# Fitting an antibody to a Brachybacterium DUF4326 protein

The surface this antibody Fv covers combines a histidine-bearing loop, a short strand with an exposed tryptophan, and a helix that runs into an acidic loop. It belongs to a DUF4326 domain-containing protein from Brachybacterium. All structures here are models, and every verdict on binding is a prediction drawn from them rather than a measurement.

Target: MSPKRIRQRRTKGWRKPEGAVSVTRATKRGNHYRIVPVGRGYAVKDHHDEDWGRYPTIREARARAVQLYRVDVTDIDQGDIPQIQQELAGKDLMCWCPLDQPCHADVLLELANGADS

Starting Fv: VH: DVQLQESGPSLVKPSQTLSLTCSVTGDSLSDYSISWIRKFPGNRLEYMGYVYYSRRTFYNPSLKSRISITRDTSKNQYYLDLNSVTTEDTATYYCANRSLDYWGQGTLVTVSA VL: DIVLTQSPATLSVTPGNSVSLSCRASQSIDNILHWYQQKSHESPRLLIKFMSILESGIPSRFSGSGSGTDFTLSINSVETEDFGMYFCQQPNELMLTFGGGTKLEIK

In silico complex, binder last:
């Protein structure tokens, strides 16, 4: 079975699948680009509150935040990629994002398990 | 408000290292990310790179063999070192925040024998 | 690298007339294009971000428009303080790039 993304939940009785790794914002591999509602749309902001995109839909804003995450991981000091592979290869990854929405966990799955990183 | 100011020598000889300082003042955070940009005679702008708050860096590939961008958070200072300069490195050098929202005043560096 | 090509290189205009400055990207960058003004002996000044969002304190005679690869900065009724260099800039990728600039000068 290919590793997959799992939606992490806070509901009573939900338990972390054995061997799955959380990659939420609070973790080492979290995405620090966050979505902020602005008027009738959304801004993509970094941890210094600097603005990296403005979009009418949350899907577009999420896609931009994931794009920025990919650039940070792949283009800033590529020494992180071998460590990502060592830590995450073969493991299911958990995040809060709905499974039908863009998520940085999909970038991590690609980099950890693909030869085409 | 955050303010940026470049400082360093205005004249550097060929083959030497150009060294500049960006001083950050105002409500400073130890986790700032600072970019360096230069403007050549003839008005061409070139992005040189940046240093992340985590000390990770990005460098323009054309400069990667010669450039170093570092920081001293205890002094709120960020440094640009460019090795083995030639007269083609004559430019006005700016520091700015990562997204280039606000810039220092710039400092002209002339490389001449 | 994303190449930004600005045209014209120089634009001469009589104050009171309107102008448009062009920036073309070598690939689609959605709306992630910024415009800067630089007057002699000054640092670049951000005018417009994300194609069309006017920065605080910038006169409303400035506006931006475009699509994925073709972008326009418009100045309605140019004033004498508007003369100088104009640069487009993209932060879509980690390697930030600038257009070659348009010099706006008095006719």
């Amino acid at each position: 079975m290919s590793p997959k993304r799992i939606r992490q939940r806070r509901t009573k009785g939900w338990r972390k699948p054995e061997g799955a790794v959380s990659v939420t914002r609070a973790t080492k591999r979290g995405n620090h680009y966050r979505i902020v509602p602005v008027g009738r749309g959304y801004a993509v902001k970094d941890h210094h509150d600097e603005d990296w995109g403005r979009y009418p839909t949350i899907r577009e804003a999420r896609a931009r935040a994931v794009q920025l995450y990919r650039v940070d991981v792949t283009d800033i000091d590529q020494g992180d990629i071998p460590q990502i592979q060592q830590e995450l290869a073969g493991k299911d990854l958990m995040c809060w994002c709905p499974l039908d929405q863009p998520c940085h966990a999909d970038v991590l799955l690609e980099l950890a398990n693909g030869a085409d990183s | 408000d955050v303010q940026l100011q470049e400082s360093g020598p205005s004249l550097v000889k060929p083959s030497q290292t150009l060294s500049l300082t960006c001083s950050v003042t105002g409500d400073s955070l130890s986790d700032y990310s600072i970019s360096w940009i230069r403007k050549f005679p003839g008005n061409r702008l070139e992005y040189m790179g940046y240093v992340y708050y985590s000390r990770r860096t990005f460098y323009n590939p054309s400069l990667k063999s010669r450039i170093s961008i570092t920081r001293d958070t205890s002094k709120n200072q960020y440094y640009l070192d460019l090795n083995s300069v030639t007269t083609e490195d004559t430019a006005t050098y700016y520091c700015a925040n990562r997204s280039l929202d606000y810039w220092g005043q710039g400092t002209l560096v002339t490389v001449s024998a | 690298d994303i190449v930004l090509t600005q045209s014209p290189a120089t634009l001469s205009v009589t104050p009171g007339n309107s102008v448009s400055l062009s920036c073309r990207a070598s690939q689609s960058i959605d709306n992630i294009l910024h415009w800067y003004q630089q007057k002699s002996h000054e640092s670049p000044r951000l005018l417009i971000k994300f194609m069309s969002i006017l920065e605080s304190g910038i006169p409303s005679r400035f506006s931006g428009s475009g699509s994925g690869t073709d972008f326009t900065l418009s100045i309605n009724s140019v004033e004498t303080e508007d003369f100088g260099m104009y640069f487009c800039q993209q932060p879509n990728e980690l390697m930030l790039t600038f257009g070659g600039g348009t010099k706006l000068e008095i006719k």

HC and LC mark the antibody's heavy and light chains, each numbered sequentially; residues without a chain label belong to the target. Each variant is built on and compared with the template, the best design so far.

## 1. HC S33V

HC S33, in CDR-H1, only grazes H48. With valine here, the variant ranks far worse. The model cannot place it confidently, so the cause is uncertain, but a branched side chain may crowd a spot that suits a small polar one.

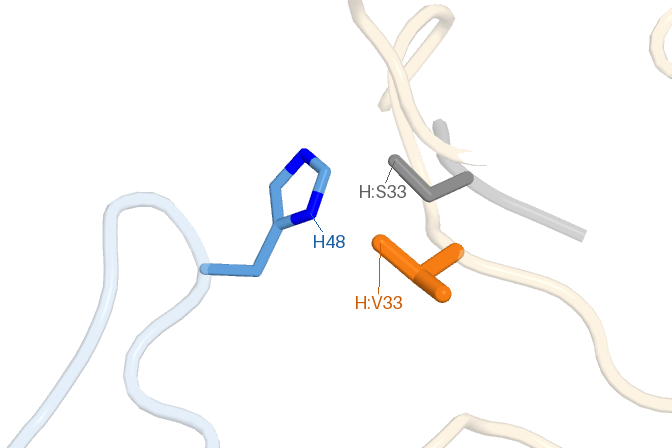
HC S33V beside H48, with the old side chain in gray, the new one in orange and the target in blue. Here and below, any dashes link polar atoms that lie close in one sampled model; the text goes by what most predictions agree on, which may be fewer bonds.

## 2. HC D31K

Also in CDR-H1, HC D31 rests against H48 and hydrogen bonds to it through both backbone and side chain. Lysine greatly reduces predicted binding, and no reliable complex emerges. A long, positive side chain may be a poor neighbor for the target's histidines.

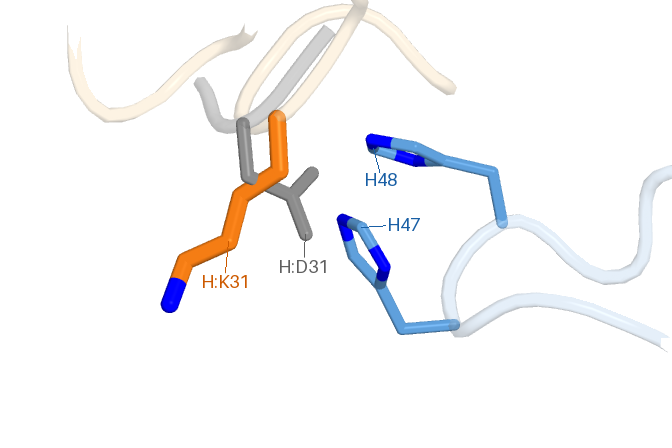
HC D31K with H47 and H48.

## 3. LC P91I and LC N92L

These CDR-L3 neighbors both hydrogen bond through their backbones to R64 on the helix. The double replacement ranks better and becomes the template.

Both keep their bonds to R64, while LC I91 now packs against W52 and the LC L92 backbone also reaches Q67. Farther away, HC T57 gains a backbone bond with D77, and HC Y52 trades its bond to D72 for contact with H47. Removing proline may let the loop settle more comfortably, though neither replacement can be credited alone.

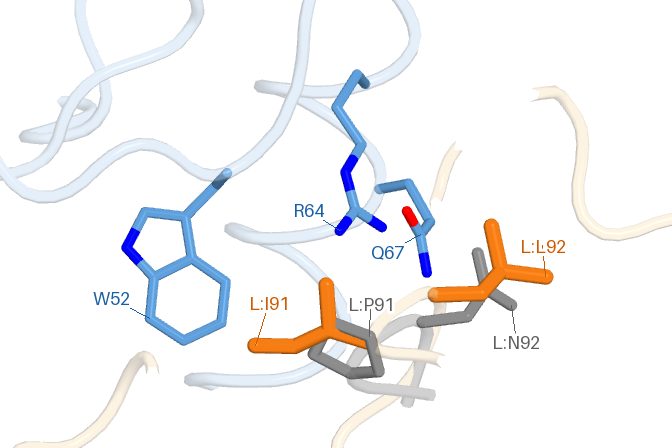
LC P91I and LC N92L with W52, R64 and Q67.

## 4. HC R98G

From CDR-H3, HC R98 hydrogen bonds to Y33, lies against W52 and forms a salt bridge with D72. The glycine variant is far less likely to bind, by the model, and has no dependable docked structure. Arginine probably matters because it offers both a long stem for the aromatic ring and a charged tip for the acid.

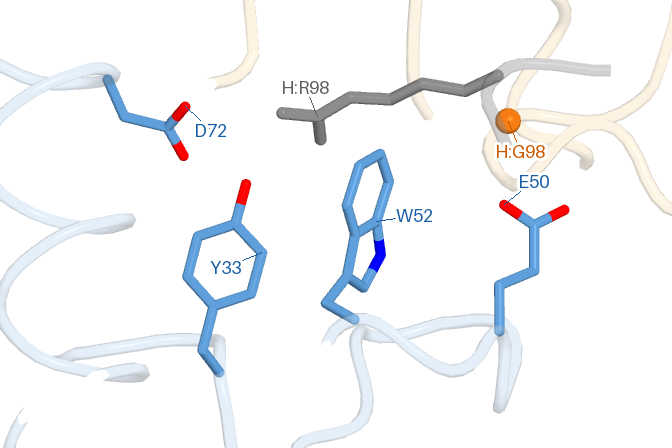
HC R98G with Y33, E50, W52 and D72.

## 5. LC I91V

LC I91 touches W52 and bonds to R64 through its backbone. Shortening it to valine leaves predicted binding essentially unchanged, and the template keeps isoleucine.

The R64 bond survives, but the W52 contact goes. HC R56 gains a salt bridge with D77, while the recently acquired HC Y52 and HC T57 contacts disappear. Touching W52 from this position seems dispensable, or else the shifts offset one another.

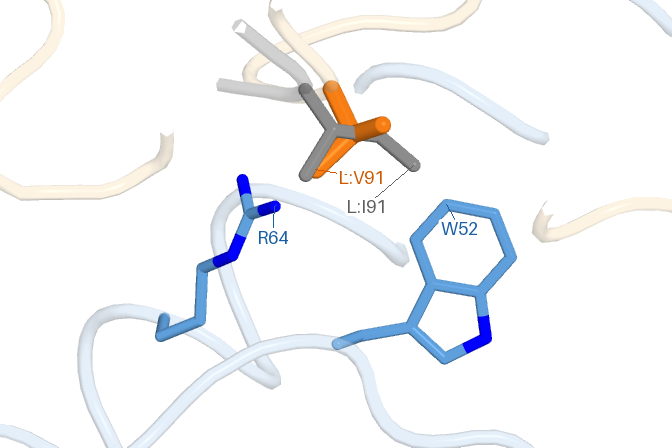
LC I91V with W52 and R64.

## 6. HC Y53W and LC K49Q

HC Y53, in CDR-H2, leans on H47. The framework residue LC K49 forms a salt bridge with D51, although it also sits near the positive R54. Together, the replacements rank worse and are dropped.

The tryptophan hydrogen bonds to H47 and covers both H47 and H48, whereas the glutamine has no lasting contact. Losing the salt bridge plausibly outweighs the added ring contact, but the larger ring could carry its own cost.

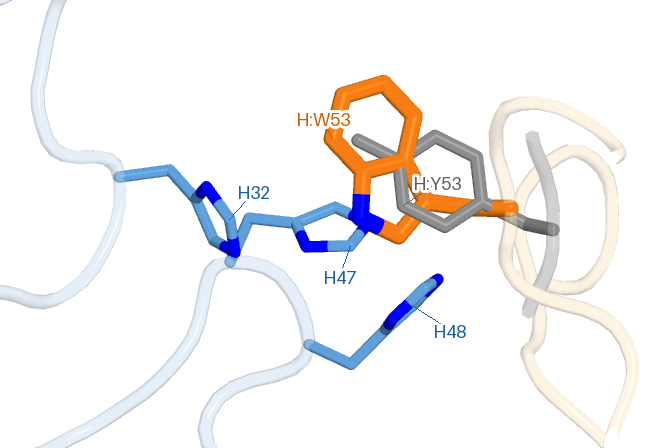
HC Y53W with H32, H47 and H48.

## 7. LC F50Y and LC E93T

LC F50, in CDR-L2, lies along the target from D51 through R54, while LC E93 in CDR-L3 just brushes Q67. Predicted binding falls steeply for this pair, with no trustworthy arrangement of the complex. Tyrosine's hydroxyl may not fit against the strand, though the threonine could also be responsible.

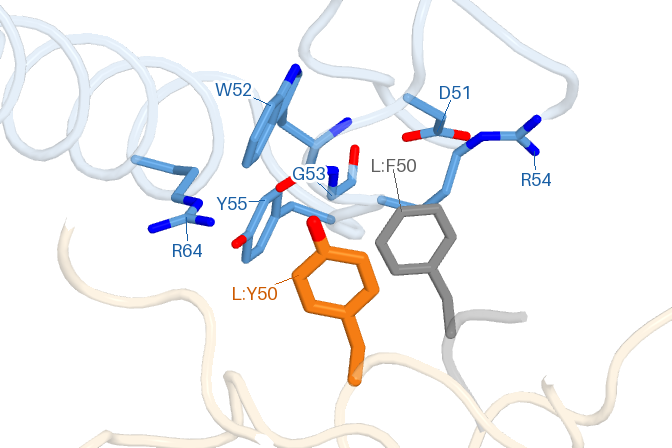
LC F50Y with the D51 to Y55 stretch and R64.

## 8. LC K49W and LC E93S

This variant replaces the lysine paired with D51 and the glutamate at the edge of Q67. It ranks far worse, and the model settles on no convincing complex. Tryptophan cannot make the salt bridge and adds considerable bulk, a reasonable explanation that cannot be separated from the serine's effect.

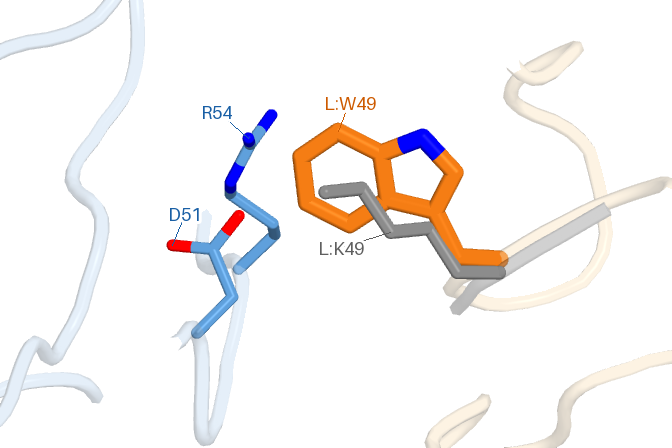
LC K49W near D51 and R54, with the variant overlaid on the earlier design's pose.

## 9. LC I32L

LC I32, in CDR-L1, packs against R64. Leucine improves predicted binding and joins the template. It touches the same arginine, so the contacts do not explain the gain; moving the branch farther from the backbone may simply give a better fit.

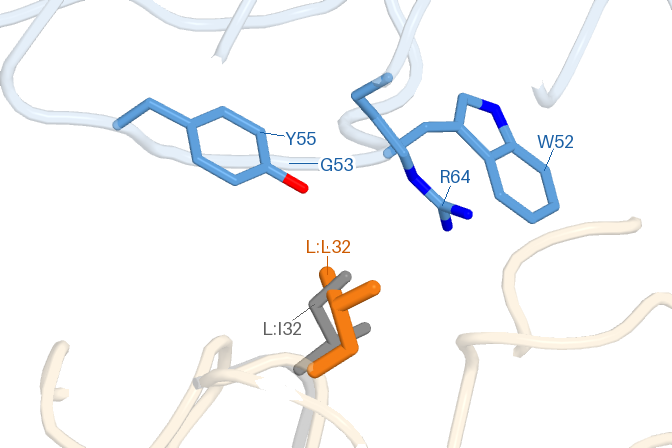
LC I32L with W52, G53, Y55 and R64.

## 10. HC R98I and HC S99T

HC R98 engages Y33, W52 and D72. Its CDR-H3 neighbor HC S99 touches E50 and W52, bonding to E50 through backbone and hydroxyl. With both replaced, the design is less likely to bind, by the model, and the template stands.

The new residues still touch W52, but their links to Y33, D72 and E50 are gone. Nonpolar contact alone appears insufficient for this loop.

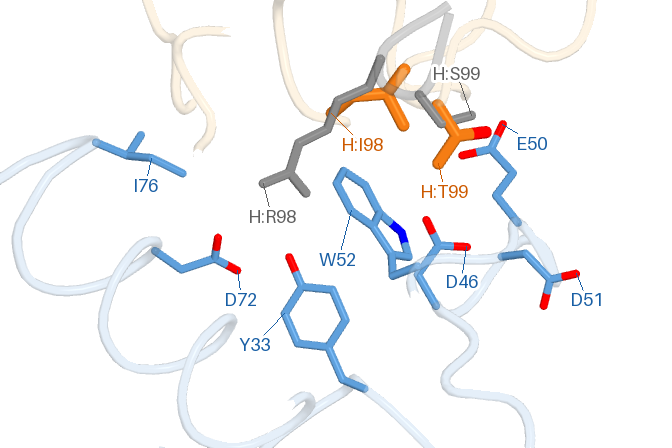
HC R98I and HC S99T with nearby residues including Y33, E50, W52 and D72.

## 11. HC D31Y

In the current template, HC D31 holds H48 only through its backbone. Tyrosine ranks about the same and is not adopted. It keeps that bond and adds packing against H48. Since a large ring is tolerated, lysine's earlier result may reflect charge more than size.

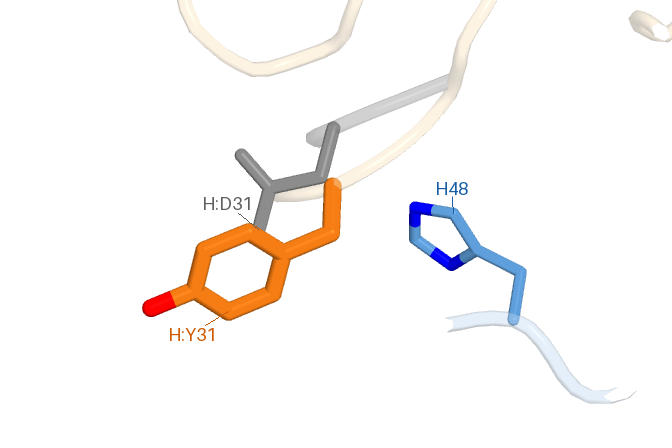
HC D31Y beside H48.

## 12. HC Y52V

HC Y52, in CDR-H2, rests against H47. Predicted binding holds level with valine, so the tyrosine stays. Valine makes no persistent contact, while HC R56 gains a hydrogen bond to the D72 backbone. Either the ring contributes little or that bond compensates.

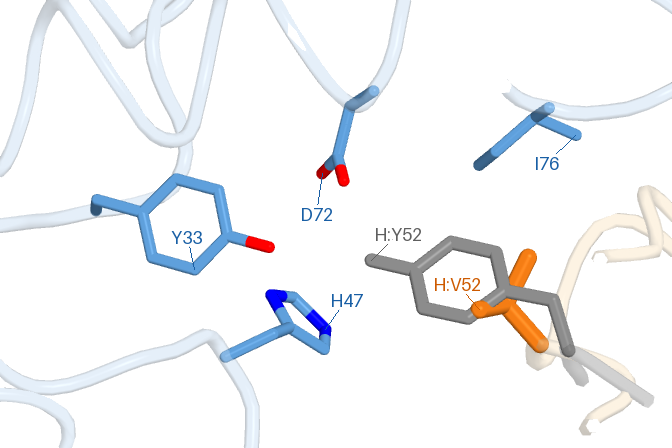
HC Y52V with Y33, H47, D72 and I76.

## 13. HC D31N and HC Y53F

HC D31 bonds to H48 through its backbone, and HC Y53 now touches both H47 and H48. The variant ranks on a par with the template, which is retained.

Asparagine preserves the backbone bond and phenylalanine still meets H47, although it no longer reaches H48 and HC Y52 loses contact with H47. Neither the aspartate's charge nor the HC Y53 hydroxyl looks essential.

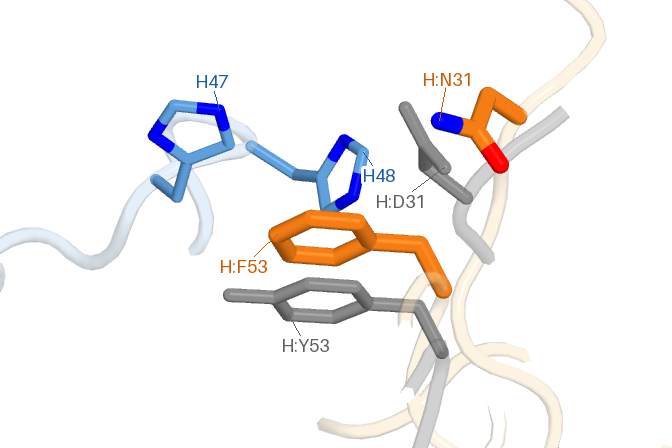
HC D31N and HC Y53F with H47 and H48.

## 14. HC R98G

This replacement returns on the template carrying LC L32, where the arginine still contacts Y33, W52 and D72. Once again, predicted binding is sharply reduced.

This time there is a structure to inspect. Glycine offers only a backbone bond to E50, and HC R56 comes to rest against D72. HC S99 loses its side-chain hold on E50, and LC K49 its salt bridge with D51, suggesting that the arginine also steadies surrounding contacts.

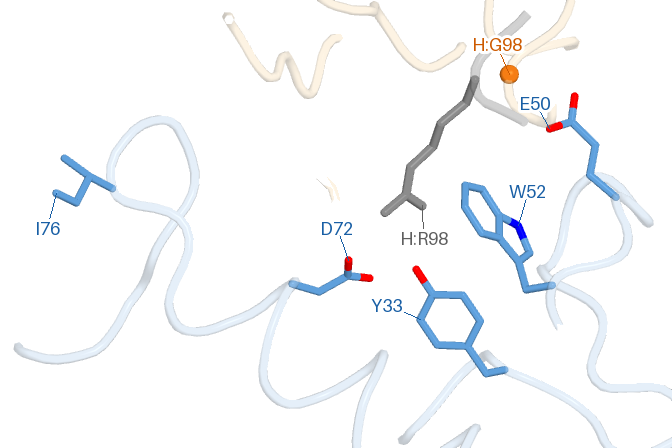
HC R98G with Y33, E50, W52, D72 and I76.

## 15. LC E93G

By now, LC E93 has no consistent contact with the target. The glycine variant ranks better and becomes the template.

Glycine only skims V71, while the HC T57 backbone gains a bond to Q78. The benefit is probably indirect: the replacement removes a negative charge near an acidic surface and gives CDR-L3 more freedom. Serine and threonine also removed that charge, but accompanying replacements obscured their effects.

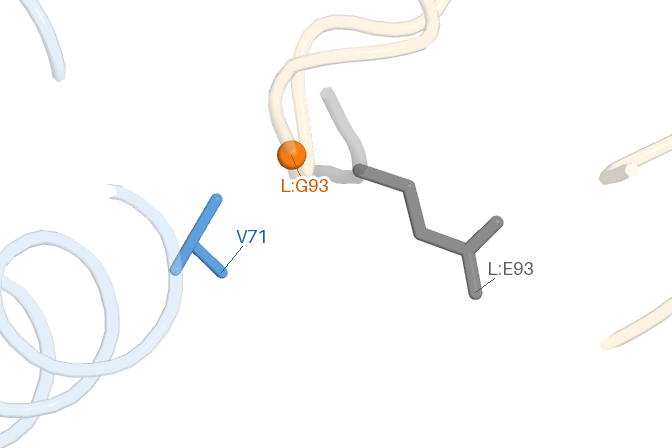
LC E93G near V71.

## What this target wants

The best design carries LC I32L, P91I, N92L and E93G with the original heavy chain. It ranks far better than the start, and its interface is modeled with confidence.

Final Fv: VH: DVQLQESGPSLVKPSQTLSLTCSVTGDSLSDYSISWIRKFPGNRLEYMGYVYYSRRTFYNPSLKSRISITRDTSKNQYYLDLNSVTTEDTATYYCANRSLDYWGQGTLVTVSA VL: DIVLTQSPATLSVTPGNSVSLSCRASQSIDNLLHWYQQKSHESPRLLIKFMSILESGIPSRFSGSGSGTDFTLSINSVETEDFGMYFCQQILGLMLTFGGGTKLEIK

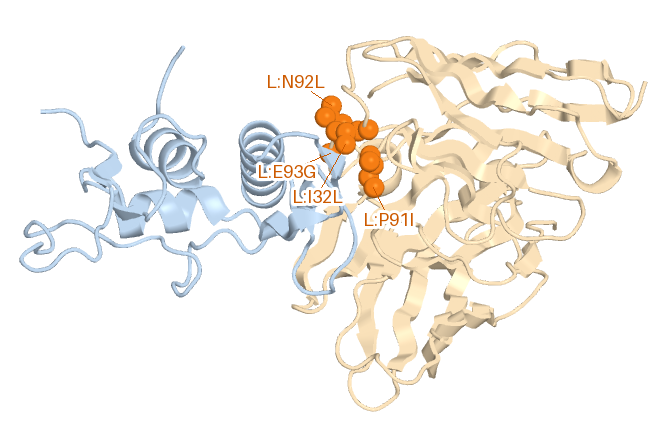
The final complex, with the target in pale blue, the antibody in pale orange and side chains that differ from the start as orange spheres.

The predictions most clearly favor arginine at HC 98, lying against W52 and reaching Y33, D46 and D72. Beside it, the polar HC N97 and HC S99 hold E50. Along the strand, the favored arrangement keeps LC F50 for packing and LC K49 for D51, though both were changed only in pairs.

At the helix, the models prefer leucine at LC 32, isoleucine or valine at LC 91 alongside LC L92, and glycine at LC 93. LC L94 covers V71 and D75. The acidic loop meets HC R56 at D80, HC K64 at D77 and HC T57 at D77 and Q78, although no replacement tests those positions.

The histidine loop is more forgiving, accepting tyrosine at HC 31 or valine at HC 52 without predicted gain. The predictions argue against lysine at HC 31, valine at HC 33, and giving up the charged and polar contacts of CDR-H3.